A nanobody against a bacterial eL8/eL30/eS12/Gadd45 domain protein

The binder covered a largely helical surface, where an N-terminal helix and its neighbours displayed hydrophobic side chains among arginines and lysines. The target was a bacterial ribosomal protein eL8/eL30/eS12/Gadd45 domain-containing protein, and the binder was a nanobody. All structures and effects on binding were computed, not measured, with each verdict resting on a prediction model's assessment of the interface.

Target sequence: MSSEKNRRTANLLSICIKAGKTVRGFDSAVEAVRDGTACCVLTASDSSEKTVKEVGFYCGKFGIRHFRTELSKFDIGRLCGKETGVVAVTDKGFADGFERIISDGSQ

Starting nanobody: EVQLVESGGGLVQPGRSLTLSCAASGFTVSSAGVGWYRQAPGKQRELVAAIVDGQTYYADSVKGRFTISRDNAKNSIYLQMNSLRPEDTALYYCAALDVETYKFYWGQGTQVTVSS

Here is the predicted structure of the unmutated complex.
């Protein structure tokens, strides 16, 4: 996990937020997964094991991609103004971009 | 120090075209998420187009009409605006995220006015 991957993720997330293509927080993200508006879900590097496991369960059930980022809740909070461990991305183009960044260099 | 300077704004009739330019210094545009934003009077600044990680992203309201591009040799980004409409009237800004501080650096803006 390189600082460049974090830079790429932060850059893309900042633009995604400015485009109005995110929903923040566990409950809102799960609702977006259930109603088909989520294209992927991101979890923070310091999200609890329980949170990551639950996000993975809902994403798996509904066929939605789940990516664990190297961005902390604090980093995400600086980008969107509110700390959160879970962000759903509601645009396929952005979701594909996150997949490209996060899958590059393996888990 | 990061500096972004926009140019190319003006008054144009609906249906016409403009090209905006943004010259960057203090960072390399190819290594950053850079984009164009606009702010109409009394409204919040909104994303228009961005280049991030080699990919382009557009606001729904401008898809098919606007094209963002990058010239790495000139450390610059551009916005080609075709089929302009009165609702495109705004102050247009170039911006980049500083990933070390998580602050956006903004240019001064260039005015685009679309009216009959």
């Amino acid at each position: 996990m390189s600082s460049e991957k974090n830079r790429r993720t932060a850059n893309l997330l900042s633009i995604c937020i400015k485009a109005g293509k995110t929903v923040r927080g566990f409950d809102s993200a799960v609702e977006a997964v259930r109603d088909g508006t989520a294209c992927c879900v991101l979890t923070a590097s310091d999200s609890s094991e329980k949170t990551v496991k639950e996000v993975g369960f809902y994403c798996g059930k509904f066929g939605i991609r789940h990516f664990r980022t190297e961005l902390s809740k604090f980093d995400i909070g600086r980008l969107c103004g509110k700390e959160t461990g879970v962000v759903a991305v509601t645009d396929k183009g952005f979701a594909d971009g996150f997949e490209r960044i996060i899958s590059d260099g393996s888990q | 120090e990061v500096q972004l300077v926009e140019s190319g704004g003006g008054l144009v009739q609906p249906g016409r075209s403009l090209t905006l330019s943004c010259a960057a210094s203090g960072f390399t545009v190819s290594s950053a998420g850079v984009g164009w934003y606009r702010q109409a009077p009394g409204k919040q600044r909104e994303l228009v187009a961005a280049i991030v990680d080699g990919q382009t992203y557009y606001a729904d309201s401008v898809k098919g009409r606007f094209t963002i591009s990058r010239d790495n040799a000139k450390n610059s980004i551009y916005l080609q605006m075709n089929s302009l409409r009165p609702e495109d009237t705004a102050l247009y800004y170039c911006a980049a995220l500083d990933v070390e501080t998580y602050k956006f650096y903004w240019g001064q803006g260039t005015q685009v006015t679309v009216s009959s």

Numbering runs sequentially along each chain, and substitutions always belong to the binder. Each mutant was made from, and compared with, the best design so far, called the reference.

1. S31Q's position in CDR1 was changed together with one in each of the other loops, giving S31→Q + Y57→S + T101→W. Binder S31 and T101 had made backbone hydrogen bonds to target R7 and R78, respectively, while Y57 lay against target L12 and F94. Predicted binding was greatly reduced. No reliable pose emerged, so the responsible substitution could not be identified.

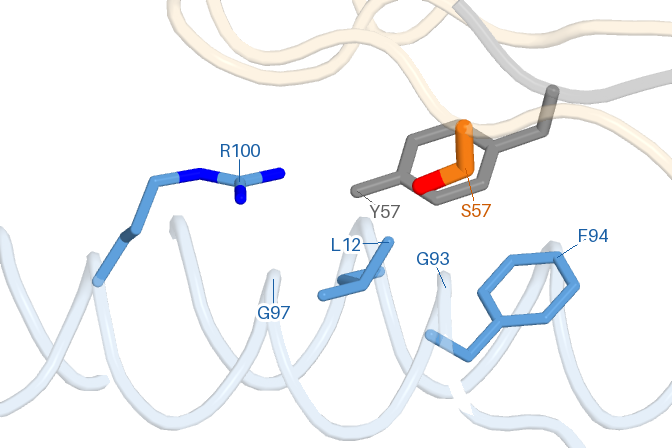
Y57→S near target L12 and F94, with the old side chain gray, the new one orange and target residues blue. Here and below, any dashes link polar atoms that lie close in one sampled model; a bond that most other predictions lack is treated as absent in the text.

2. L97→I + F104→L altered CDR3, where L97 had touched target A10, N11, S14 and L79, and F104 had covered target S14 and K18. Predicted binding was sharply reduced. The isoleucine reached only target I15, and the new leucine only target K18. Earlier branching at one position and a lost ring at the other probably spoiled the fit along the helix.

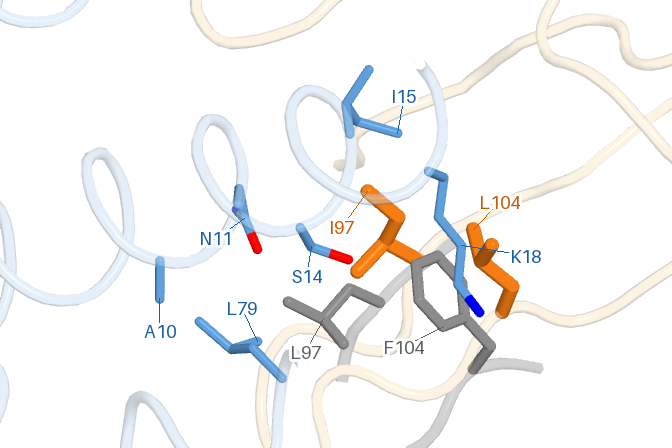
L97→I + F104→L with target A10, S14, I15 and K18.

3. D53→G + Y102→T replaced an aspartate that touched target I101 and formed a salt bridge with target R8, and a tyrosine resting on target A10, D75, R78 and L79. Predicted binding was essentially unchanged. Glycine made no lasting contact and threonine kept only target L79. New contacts elsewhere, including a hydrogen bond from binder Q55 to target R100, may have compensated.

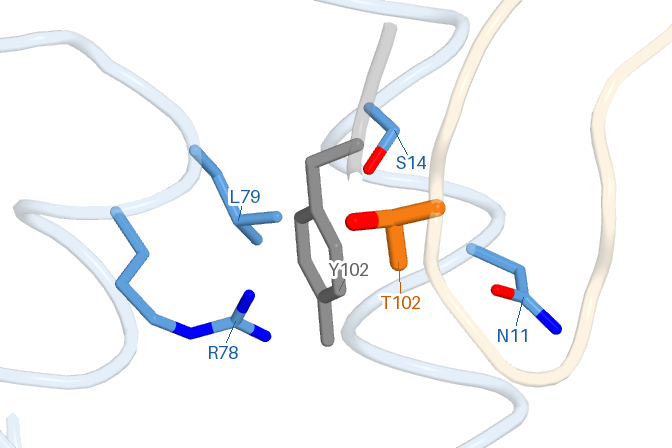
Y102→T near target R78 and L79, with the old binder overlaid on the new pose.

4. In G33→N + Y57→Q + L97→Y, the glycine had grazed target N11, the tyrosine had met target L12 and F94, and the leucine had sat among target A10, N11, S14 and L79. A large reduction in predicted binding followed, and the binder could not be placed with confidence. Larger polar groups at binder positions 33 and 97 may have crowded the helix.

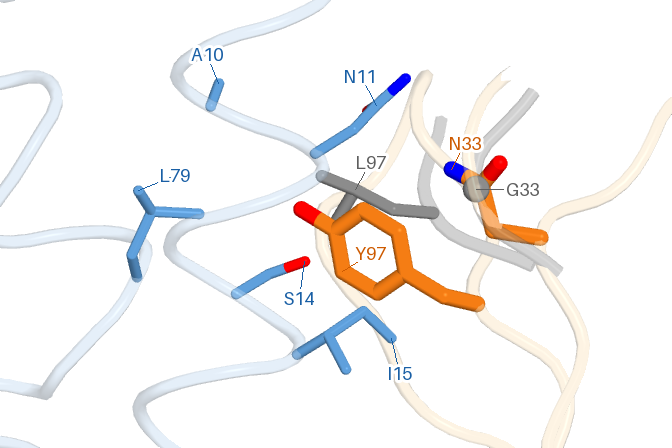
G33→N + L97→Y with target N11, S14 and I15.

5. D53→G + Y102→P again removed the salt bridge to target R8 and the ring beside target R78 and L79. Predicted binding was strongly reduced, with no dependable pose. Only position 102 distinguished this from mutant 3, which implicated proline. Its constrained backbone and missing amide hydrogen probably distorted CDR3.

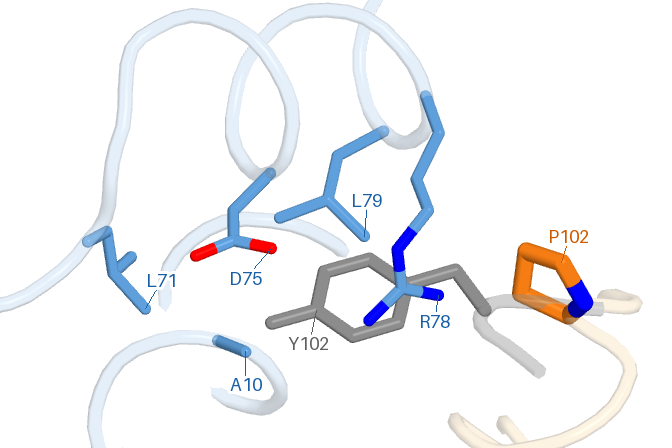
Y102→P with target A10, D75, R78 and L79.

6. Y57→W + T101→H enlarged the ring on target L12 and F94 and replaced the threonine bonded through the backbone to target R78. Predicted binding was reduced. Tryptophan touched target A19 and F94 and hydrogen-bonded to target D91, but histidine found no stable partner. Binder S31 also lost target R7, and binder L97 lost target L79, so the losses apparently outweighed the gains.

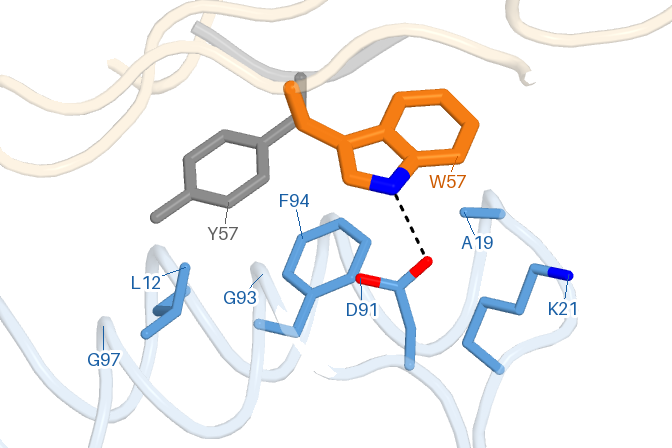
Y57→W among target L12, A19, D91 and F94.

7. D53→I + Y102→R removed the acid paired with target R8 and put a positive charge where tyrosine had met target A10, D75, R78 and L79. The result was reduced predicted binding. The pose shifted, with isoleucine against target R8 and arginine touching target L79 and hydrogen-bonding to target N11. A more positive binder may have suited this arginine-rich surface poorly.

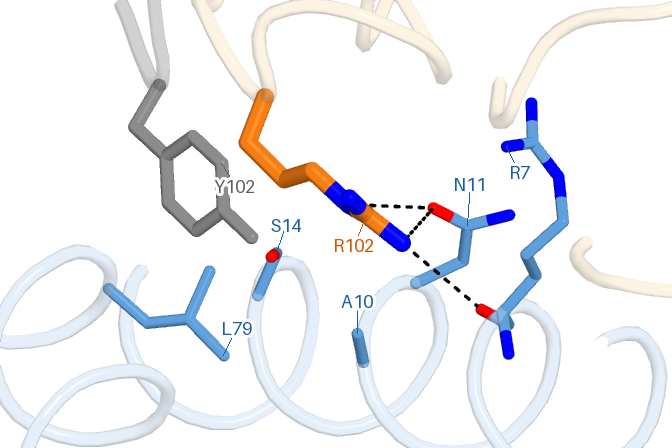
Y102→R near target N11 and L79, with the old binder overlaid on the new pose.

8. D53→Y + Y57→A + T101→E changed the partners of target R8 and I101, target L12 and F94, and target R78, respectively. Predicted binding was greatly reduced. With no trustworthy pose, any explanation was tentative, but losing a salt bridge and an aromatic contact together may have left CDR2 too little grip.

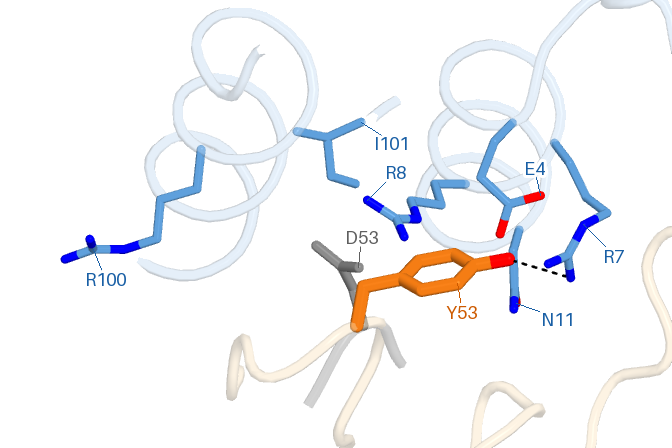
D53→Y with target R7, R8 and I101.

9. T56→I + Y102→F changed a threonine with no lasting target contact and removed the hydroxyl from the ring on target A10, D75, R78 and L79. Predicted binding was improved, and this mutant became the reference. Phenylalanine kept all those partners except D75, while isoleucine stayed clear of the target. Binder D53 gained a salt bridge to target R7 and a hydrogen bond to target N11, although binder S31 lost its backbone bond. A subtle reseating may have helped, but neither substitution could be credited alone.

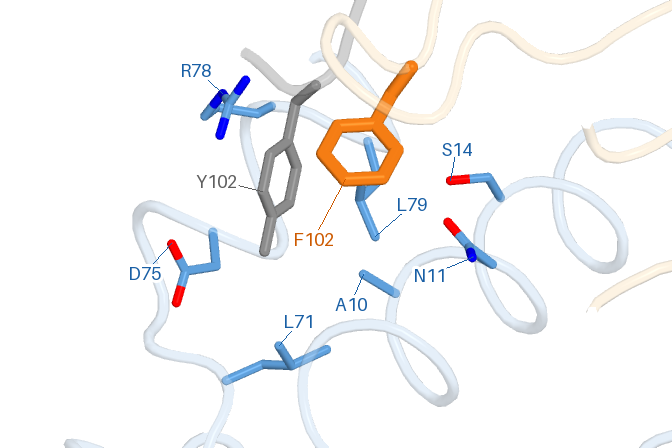
Y102→F with target A10, D75, R78 and L79.

10. Next came Y57→S + L97→W + T101→D. In the new reference, Y57 touched target L12, G93, F94 and G97, L97 touched target N11, S14 and I15, and T101 only brushed target R78. Predicted binding was severely reduced, and no convincing pose was found. Tryptophan may have been too bulky against the helix, though the other changes could also have contributed.

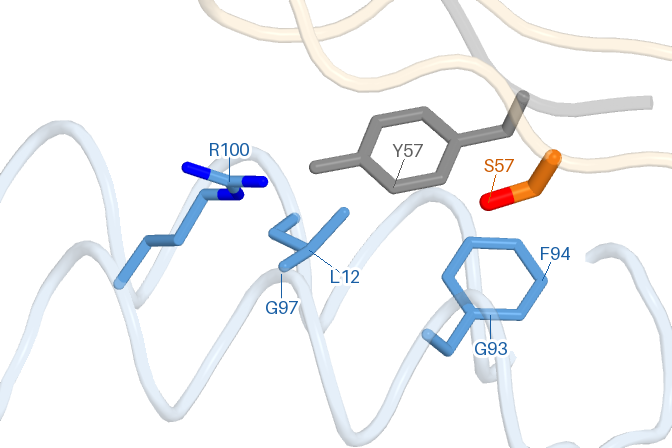
Y57→S with target L12, G93, F94 and G97.

11. D53→T + T101→V + F102→L replaced the aspartate engaging target R7, R8 and N11, the threonine skimming target R78, and the ring on target A10, R78 and L79. Predicted binding was much reduced. The new threonine kept only target R8, leucine kept only target L79, and valine hardly reached target R78. Losing charge pairing and ring coverage together was a plausible cause.

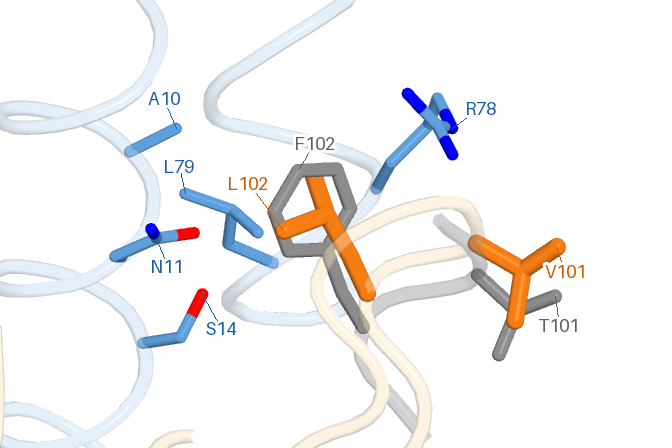
T101→V + F102→L with target A10, R78 and L79.

12. Y57→N + V99→Y exchanged the ring over target L12, G93, F94 and G97 and a valine touching target N11. This left predicted binding about unchanged. Asparagine retained only target F94, and the new tyrosine still met target N11. Either the ring at 57 was dispensable or the two substitutions offset each other.

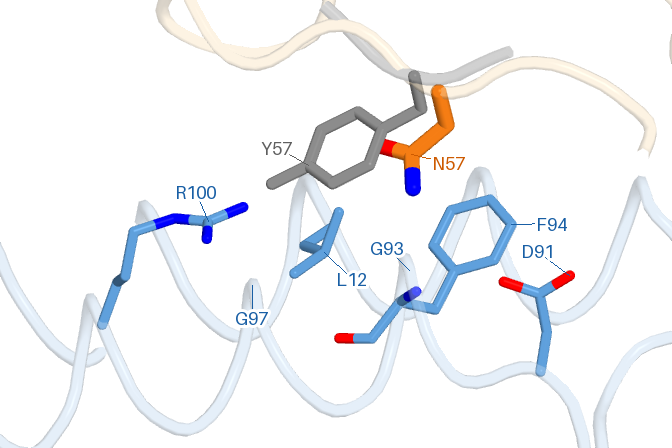
Y57→N with target L12, G93 and F94.

13. Y57→L + L97→I altered that same ring on the target F94 patch, plus the leucine on target N11, S14 and I15. Predicted binding was sharply reduced. The new leucine kept target F94 and isoleucine kept target N11 and S14, but binder D53 lost its polar links to target R7 and N11. Together with mutant 2, this suggested that a β-branched residue fitted position 97 badly, although it was never tested alone.

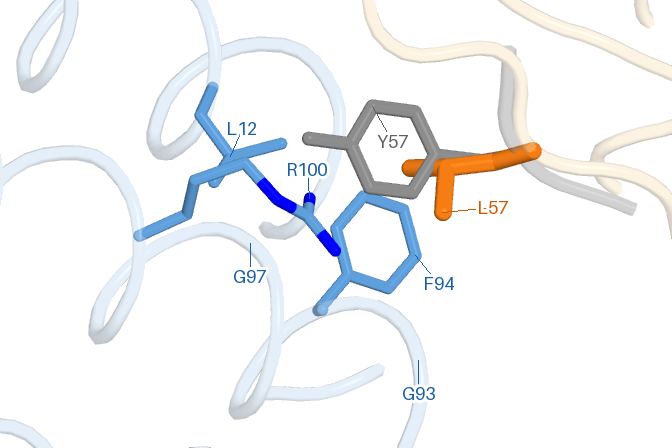
Y57→L with target L12, F94 and G97.

14. S31→T + Y57→N + L97→F involved a serine now lacking steady contact, the tyrosine on the target F94 patch, and the leucine on target N11, S14 and I15. Predicted binding was improved, and all three were carried into the new reference. Threonine made backbone hydrogen bonds to target R7 and N11, asparagine touched target F94, and phenylalanine spanned target A10, N11, S14 and L79. Binder Y37 also gained a hydrogen bond to the backbone of target I15. A flat, nonpolar ring bridging two helices probably helped, as may the anchoring of CDR1.

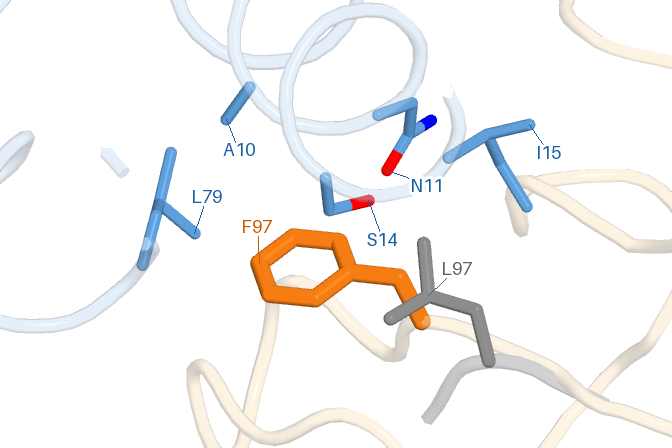
L97→F with target A10, N11, S14 and L79.

15. G54→D + V99→Y changed a glycine without a regular target partner and a valine that now rested on target R7. Improved predicted binding made this the reference. Tyrosine spread across target N6, R7 and A10, while the new aspartate made no persistent contact. Broader packing, or extra negative charge near a basic surface, may have outweighed a new close approach between binder D53 and the similarly charged target E4.

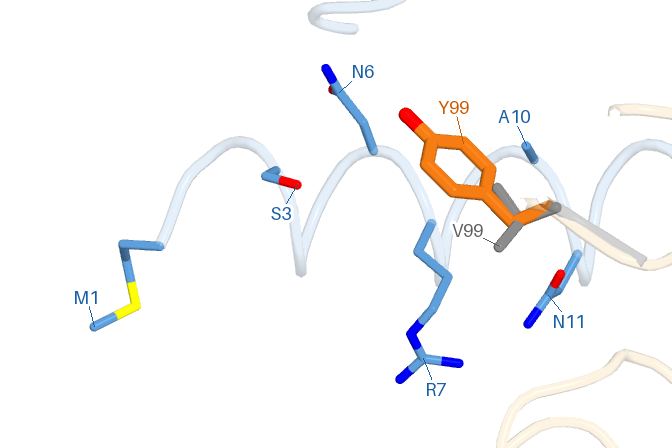
V99→Y with target N6, R7 and A10.

16. N57→Y + F102→Y restored two starting residues, where asparagine had touched target F94 and phenylalanine had covered target A10, D75, R78 and L79. Predicted binding was effectively unchanged, so the reference stayed. Binder Y57 added target L12 and G93, and Y102 hydrogen-bonded to the backbone of target D75. Binder Q55 lost its hydrogen bond to target R100, perhaps cancelling those gains.

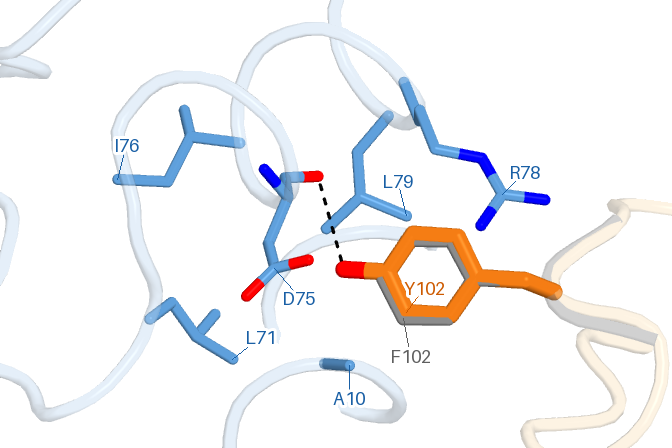
F102→Y with target A10, D75, R78 and L79.

17. In G33→A + Q55→I + N57→Y, glycine had lightly touched target N11 and I15, glutamine had hydrogen-bonded to target R100 and the G93 backbone, and asparagine had met target F94. No clear change in predicted binding resulted. Alanine settled against target N11 and I15, isoleucine against target G97 and I101, and tyrosine against target L12, G93 and F94, taking over the backbone bond. The salt bridge to target R8 passed from binder D53 to D54. One set of interactions seemed to have replaced another of similar worth.

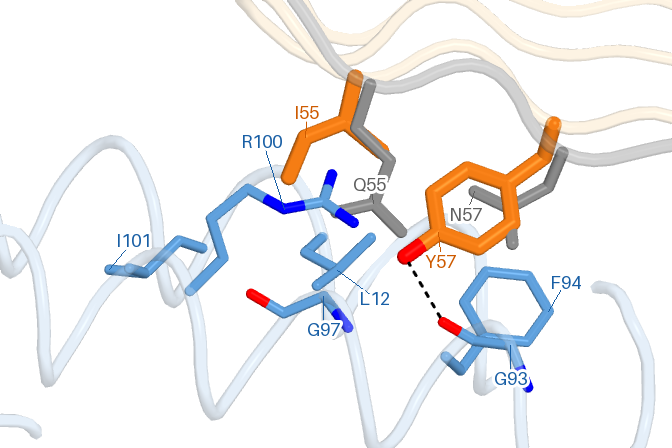
Q55→I + N57→Y with target G93, F94, R100 and I101.

18. A32→V + F97→Y + Y99→W enlarged an alanine grazing target N11, the ring on target A10, N11, S14 and L79, and the ring on target N6, R7 and A10. Predicted binding was greatly reduced, leaving no reliable pose. Tyrosine at 97 had also featured in mutant 4, so burying its hydroxyl may have been costly, though crowding by the other substitutions remained possible.

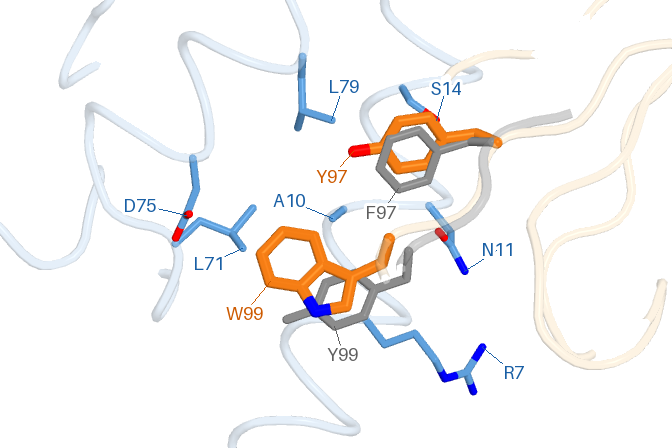
F97→Y + Y99→W with target R7, A10, S14 and L79.

The best design overall was mutant 15, carrying S31→T + G54→D + T56→I + Y57→N + L97→F + V99→Y + Y102→F. Its interface was modelled with confidence, and its predicted binding was greatly improved over the start.

Final nanobody: EVQLVESGGGLVQPGRSLTLSCAASGFTVSTAGVGWYRQAPGKQRELVAAIVDDQINYADSVKGRFTISRDNAKNSIYLQMNSLRPEDTALYYCAAFDYETFKFYWGQGTQVTVSS

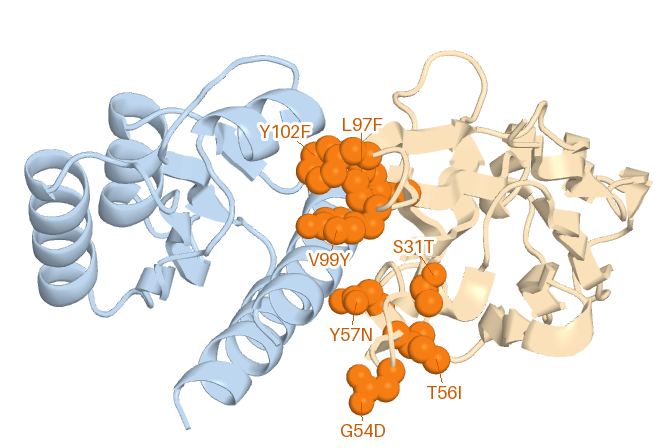
The final complex, with the target pale blue, the binder pale orange and side chains that differ from the start as orange spheres.

The predictions favored an aromatic CDR3 laid along the target's N-terminal helix. This meant phenylalanine at binder position 97 between that helix and target L79, tyrosine at 99 over target N6, R7 and A10, phenylalanine or tyrosine at 102 beside target R78 and L79, and F104 on target S14, I15 and K18. Binder framework residues Y37, L47 and W106 extended the cover around target I15, K18 and A19. Around this core, the favored design had backbone hydrogen bonds from T31 and an acidic CDR2 facing target R7 and R8. Binder position 57 accepted tyrosine or asparagine, and extra contacts there brought no clear predicted gain.

The predictions argued against proline at 102 and, less directly, against isoleucine, tyrosine or tryptophan at 97. Giving up both the acid at 53 and the ring at 102 usually reduced predicted binding, with the glycine and threonine pair the exception. Because substitutions came in groups, most of these preferences were inferences about combinations.